Interviewer: The target is the bacterial ribonuclease VapC: MRQGEAVFVDSGAWIALALSRDPLHERAREHWEILEEAGGRLHTSIPVVLETFTFLERNAHRDVALAWKESIYGRVPVKVLPCELRDLAQSWDYFRRKDLHKLSAVDATSFAIMKRARIRVAFTFDHHFAAVGFRLVG

The starting binder is a nanobody: QVQLQESGGGLVQPGGSLRLSCAASGFTLSKAWMSWVRQAPGEGREWVSSISGRGGDTYYADSVKGRFTIARDNVKNTLYLLMDSLKSDDTAVYYCARGRLILFARSWGQGTQVTVSS

Folding the sequences together gives this model.
Amino acid sequence: MRQGEAVFVDSGAWIALALSRDPLHERAREHWEILEEAGGRLHTSIPVVLETFTFLERNAHRDVALAWKESIYGRVPVKVLPCELRDLAQSWDYFRRKDLHKLSAVDATSFAIMKRARIRVAFTFDHHFAAVGFRLVG
Amino acid sequence: QVQLQESGGGLVQPGGSLRLSCAASGFTLSKAWMSWVRQAPGEGREWVSSISGRGGDTYYADSVKGRFTIARDNVKNTLYLLMDSLKSDDTAVYYCARGRLILFARSWGQGTQVTVSS
């Protein structure tokens, strides 16, 4: 990972960081440190924020979800990118690919948003990001 | 084994100044996002300030902006919080933490007490 590179953080990475008992927590922590040392410029998206918050609220605790939201919103720079109608429209094309089994709609919107924003690096544990051609943190 | 030790707290009068120190070991301070967080009695933790790794960009909560300065000395591997124009509302235990986002901070110090009282 290059110094100062833009990085997109997906829901699975946020969840793994937020929950100490998540099976990927230790790996997420290690990848987070790589990102921090490289001075990565953090991006995520409104669909990812909504998916992450919902998962934490339902599968952990409301206090955890609220603490996570407060940690990423409006304090230090995490750029939360919108999902525009053109991003959504483009996202449907990924579902025509037969090699992207069990692709979520949120991930497809992430691909469209990353392409529009020219973000080439993802912090994720989802193989679909690499299959689409993005580089992964870690 | 990352370790953080805060010091420099104490009792001051309103309008006074303090410099808090956080001695760091087990990692390269110059590459790390570092934060100051405070906790008043009976309240949750409140983010105070952060400094980015290599660029040295600084960020402050609205409640302390213009009064507090975060800084670091990479040679001494030490983080500082310079606190001026202290108010009673600044009374808290102050912690340093490794990380830009407090929820994900892996390392915390033991804290140092700041009391602002006439």

Where do they meet?

Designer: Numbering each chain sequentially, the binder's CDR3 loop lies against hydrophobic target helix residues, including W14, L17, W32 and W68. Nearby, the target presents acidic E33, E36 and E37, and a loop from R75 to V78. All structures and outcomes here are predictions from modeled complexes, not measurements.

Interviewer: How do W to G at position 33, S to N at 52 and Y to W at 59 affect the bound state?

Designer: It is predicted to be stabilised, and this becomes the running best. In CDR1, binder position 33 trades packing against target E36 and V76 for a backbone hydrogen bond to E36. In CDR2, N52 grazes target G39, while W59 covers target V76 and P77 as tyrosine did. This trial cannot apportion the credit.

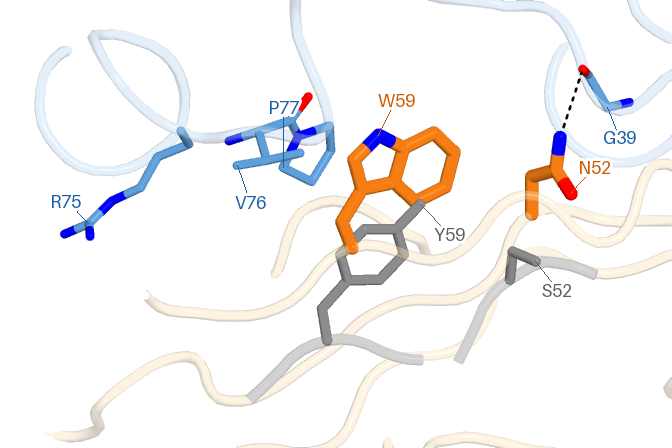
Y to W at position 59 and S to N at 52, old side chains gray and new orange, with target G39, V76 and P77 in blue. Here and below, any dashes link polar atoms that lie close in one sampled model; a bond that most other predictions lack is treated as absent in the text.

Interviewer: Would W to T at position 59 with F to Y at 104 make a stronger or weaker candidate?

Designer: Far weaker, the prediction suggests. Binder W59 had rested on target V76 and P77, and binder F104 on target W14, L17 and W32. The variant cannot be placed reliably, so either mutation could be responsible.

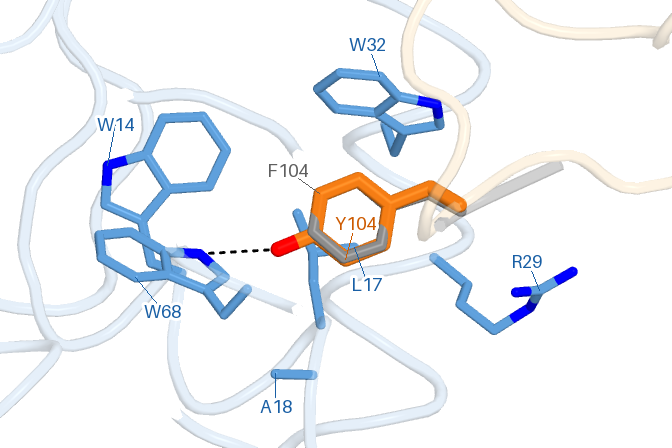
F to Y at position 104, with target W14, L17 and W32.

Interviewer: Would G back to W at position 33 make the binder better?

Designer: Probably not; it is modeled as worse. Tryptophan packs against target E36 and P77, but the backbone hydrogen bond goes, and binder L101 loses target P77. Bulk here may disturb how neighbouring residues settle.

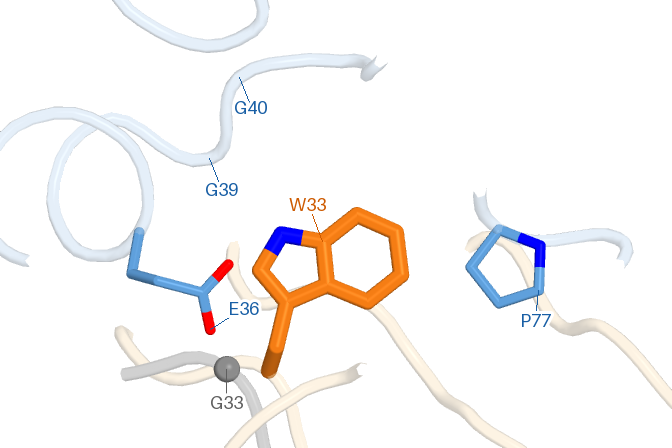
G to W at position 33, with target E36 and P77.

Interviewer: With R to E at position 98 and R to V at 106, is the binder stronger or weaker than the running best?

Designer: Weaker, by prediction. Both CDR3 arginines lose salt bridges to target E33, although binder K31 gains contact with target E37. Removing positive charge beside an acidic helix plausibly explains it.

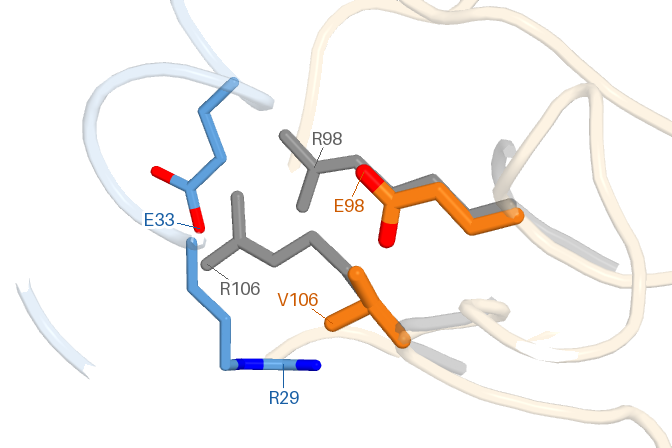
R to V at position 106 and R to E at 98, with target R29 and E33.

Interviewer: What happens to binding with G to D at position 33?

Designer: It is expected to fall sharply, and no dependable pose emerges. Glycine's backbone had bonded to target E36, whose negative charge may repel aspartate.

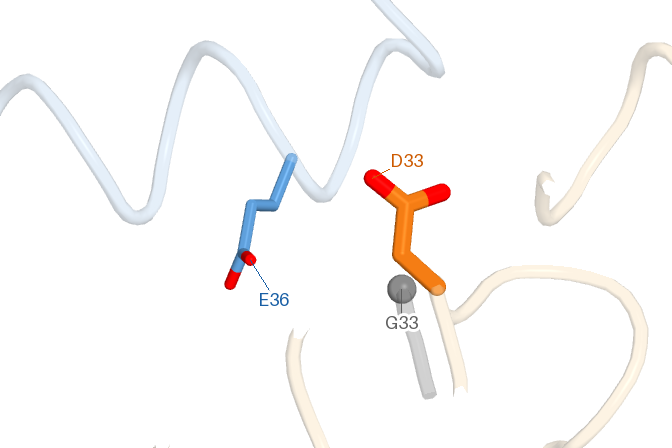
G to D at position 33, with target E36.

Interviewer: Do G to Y at position 53 and F to I at 104 leave binding intact?

Designer: No, predicted binding is badly impaired, and the placement is uncertain. Tyrosine might crowd target E36 and G39, which glycine just reached, or isoleucine might fit poorly where the aromatic ring met target W14, L17 and W32.

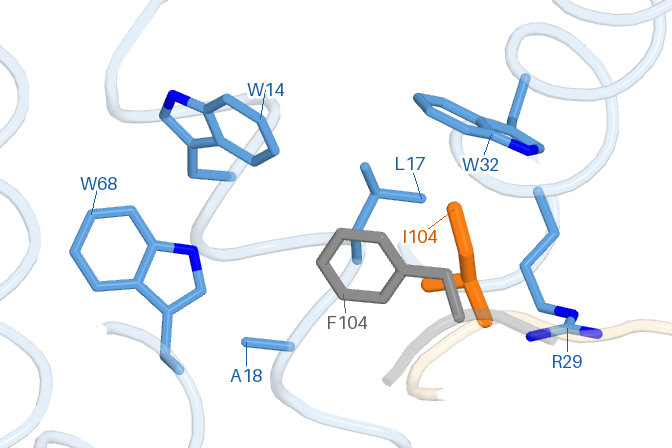
F to I at position 104, with target W14, L17 and W32.

Interviewer: What do W to P at position 59, R to N at 100 and L to H at 103 do to the bound state?

Designer: It is computed to be greatly destabilised, with no trustworthy pose. Several contacts are at stake together: binder W59 on target V76 and P77, binder R100's salt bridge to target E36, and binder L103 on target W68 and S71.

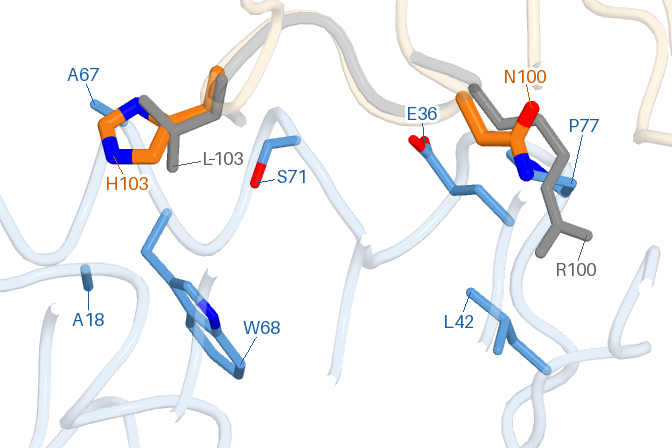
R to N at position 100 and L to H at 103, with target E36, L42, W68 and S71.

Interviewer: Does L to D at position 101 give a stronger or weaker candidate?

Designer: Much weaker in the model, which finds no convincing arrangement. This CDR3 leucine had nestled among target W14, W32, P77 and V78, where burying a charge is probably costly.

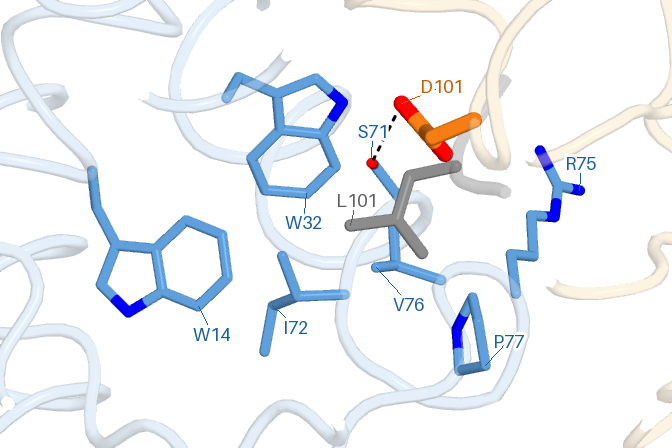
L to D at position 101, with target W14, W32 and P77.

Interviewer: Would G to K at position 33, A to W at 105 and R to Y at 106 help?

Designer: Probably not; the prediction is far worse, and the new contacts are uncertain. Tyrosine cannot keep binder R106's salt bridge to target E33, and the other mutations add bulk near target E36 and R29.

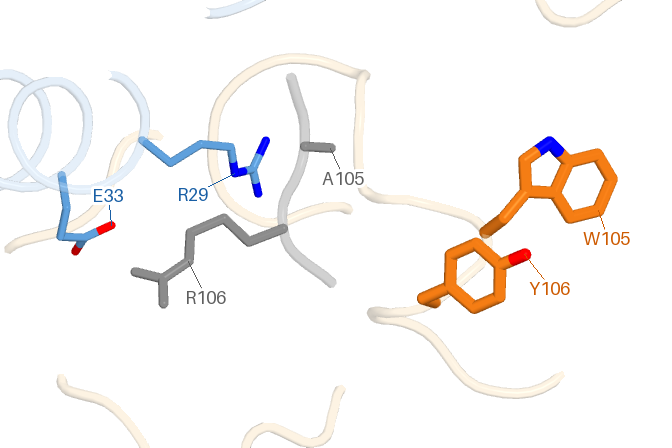
R to Y at position 106 and A to W at 105, laid onto the earlier design's pose, with target R29 and E33.

Interviewer: Which describes R to H at position 100, stronger or weaker?

Designer: A far weaker predicted binder, without a settled pose. Arginine had paired with target E36, bonded to target G40's backbone and leaned on target L42. A shorter, mostly neutral, polar ring may replace these poorly.

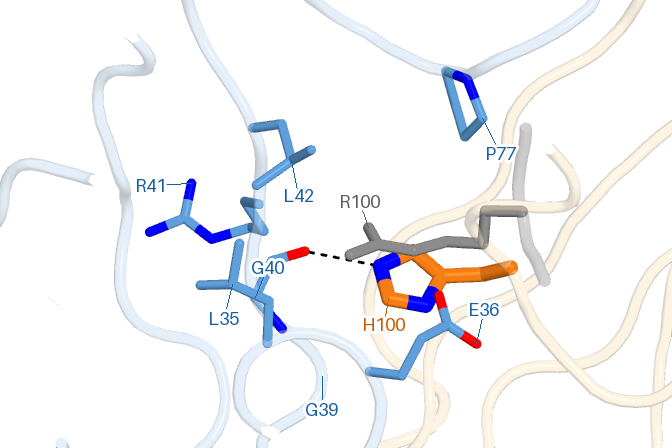
R to H at position 100, with target E36, G40 and L42.

Interviewer: What does G to A at position 53 do to binding?

Designer: Predicted binding goes up, making this the running best. Alanine keeps light contact with target E36 and G39 and now brushes E37. Its methyl may fill a small gap or steady CDR2; the contacts explain little.

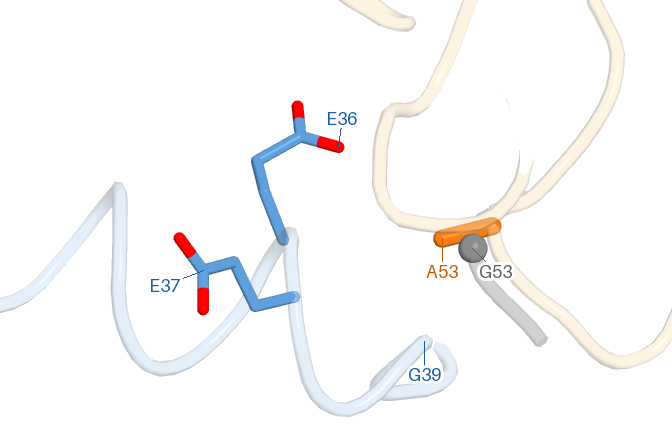
G to A at position 53, with target E36, E37 and G39.

Interviewer: Does binding survive K to R at position 31 with R to L at 100?

Designer: Yes, it is predicted to improve, and both are carried forward. Binder position 31 still skims target E36 and E37. Binder L100 gives up the salt bridge and the bond to target G40, but keeps its backbone bond to target E36 and packing against L42 and P77. Leucine may suit those nonpolar neighbours, though neither mutation is isolated.

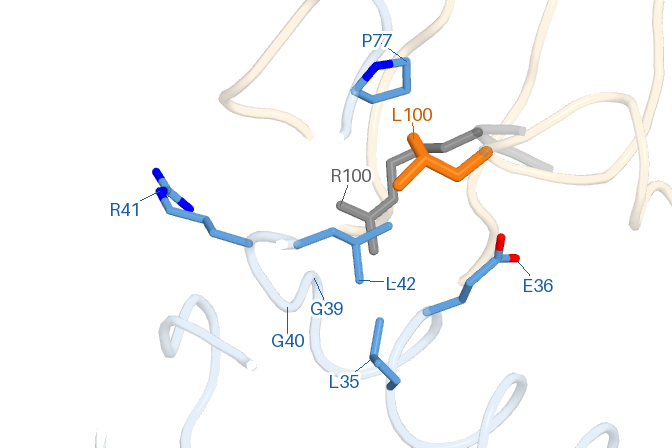
R to L at position 100, with target E36, L42 and P77.

Interviewer: How does the bound state respond to R to T at position 31, G to N at 33 and N to Y at 52?

Designer: It is strongly destabilised in the prediction. Binder T31 stays peripheral, binder N33 bonds to target G40's backbone, and binder Y52 meets target R41 and bonds to target P77's backbone. These added contacts do not explain the loss.

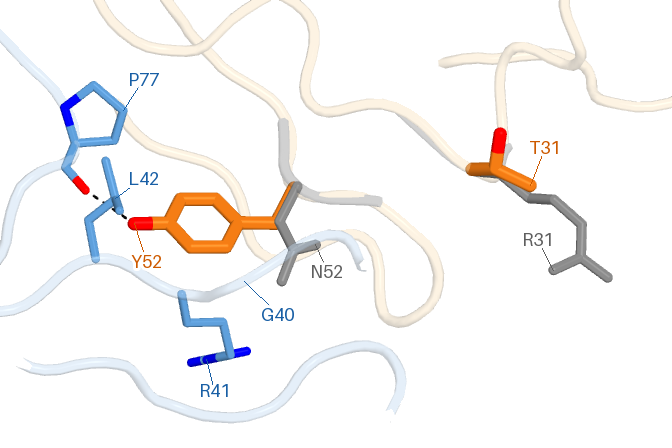
N to Y at position 52 and R to T at 31, the old binder laid onto the new pose, with target G40, R41 and P77.

Interviewer: Would W to Y at position 59 with L to R at 100 be a stronger or weaker candidate?

Designer: Weaker, the model suggests. Binder R100 regains its salt bridge to target E36 but loses target P77, while binder Y59 keeps tryptophan's partners. Nonpolar packing may matter more here than the charge pair.

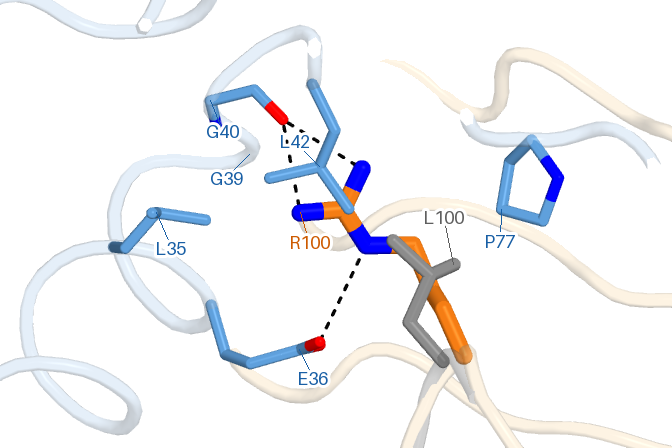
L to R at position 100, with target E36, G40, L42 and P77.

Interviewer: Would A to G at position 53 with W to Y at 59 improve the binder?

Designer: Probably not; it is computed to be worse. Binder position 53 loosens against target E37, binder R54 loses its bond to that residue's backbone, and binder W47 leaves target R75. Either reversion could contribute.

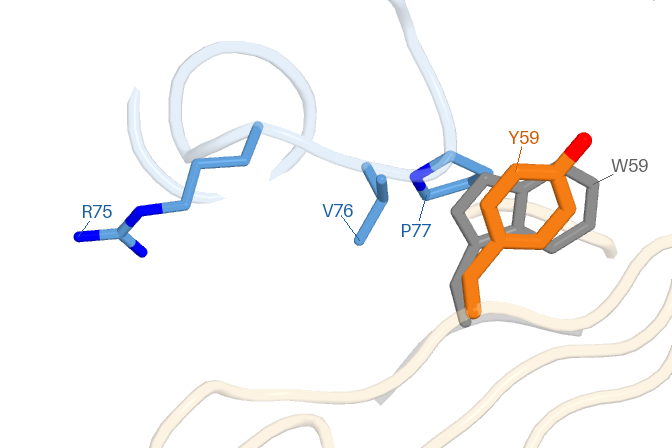
W to Y at position 59, with target R75, V76 and P77.

Interviewer: Is D to Y at position 57 with W to V at 59 stronger or weaker than the running best?

Designer: Much weaker, by prediction. Binder position 57 swaps its salt bridge to target R41 for packing on target R41 and V76. Valine still reaches target V76 and P77 but offers less surface, and contacts elsewhere with target R75, E37 and L42 are lost.

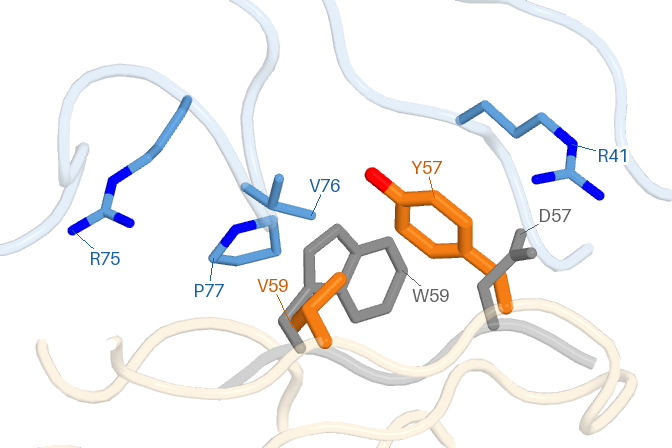
W to V at position 59 and D to Y at 57, with target R41, V76 and P77.

Interviewer: What happens with N to D at position 52?

Designer: Expected binding drops steeply. Asparagine's faint contacts with target G39 and R41 vanish, binder R54 loses its bond to target E37, and binder L100 leaves target L42. The added charge may shift the binder's seating.

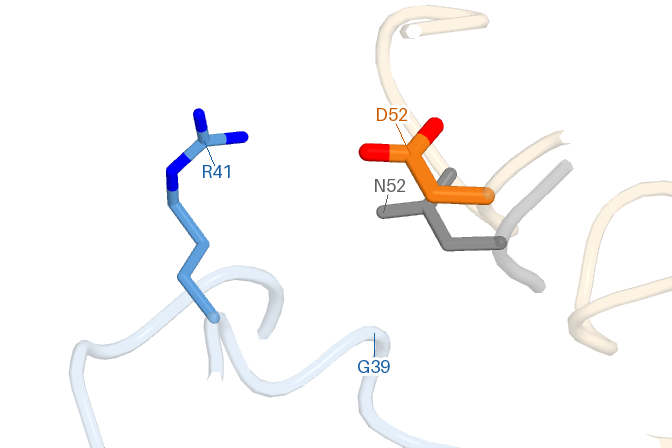
N to D at position 52, with target G39 and R41.

Interviewer: Does R to H at position 54 leave binding intact?

Designer: Yes, predicted binding is essentially untouched, and the running best keeps arginine. Both residues lie against target Q3 and bond to target E37's backbone, so the charge seems dispensable.

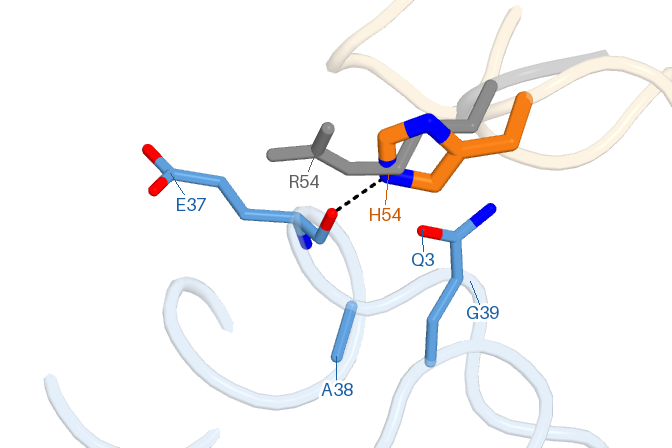
R to H at position 54, with target Q3 and E37.

Interviewer: Which design is best overall?

Designer: The one carrying R31, G33, N52, A53, W59 and L100: QVQLQESGGGLVQPGGSLRLSCAASGFTLSRAGMSWVRQAPGEGREWVSSINARGGDTWYADSVKGRFTIARDNVKNTLYLLMDSLKSDDTAVYYCARGLLILFARSWGQGTQVTVSS

It is predicted to bind far better than the start, with moderate confidence in its interface.

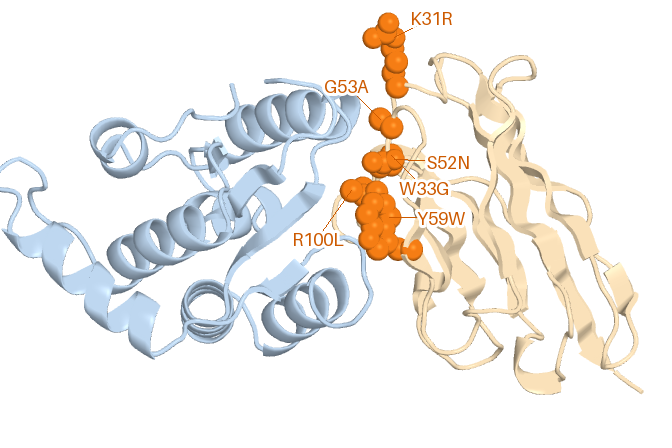
The final complex, target pale blue and binder pale orange, with side chains that differ from the start as orange spheres.

Interviewer: What does this target want from a binder?

Designer: The predictions favor a hydrophobic CDR3: L100 against target L42 and P77, L101 and F104 against target W14 and W32, and L103 against target W68. Binder W47 and W59 cover target V76 and P77. Around these, binder D57, D62 and R106 pair with target R41, R75 and E33 respectively, though none is tested alone.

Single mutations give the clearest advice for the binder: keep G33 and A53 small beside the acidic helix, and avoid tryptophan at 33, histidine at 100 and aspartate at 33, 52 or 101.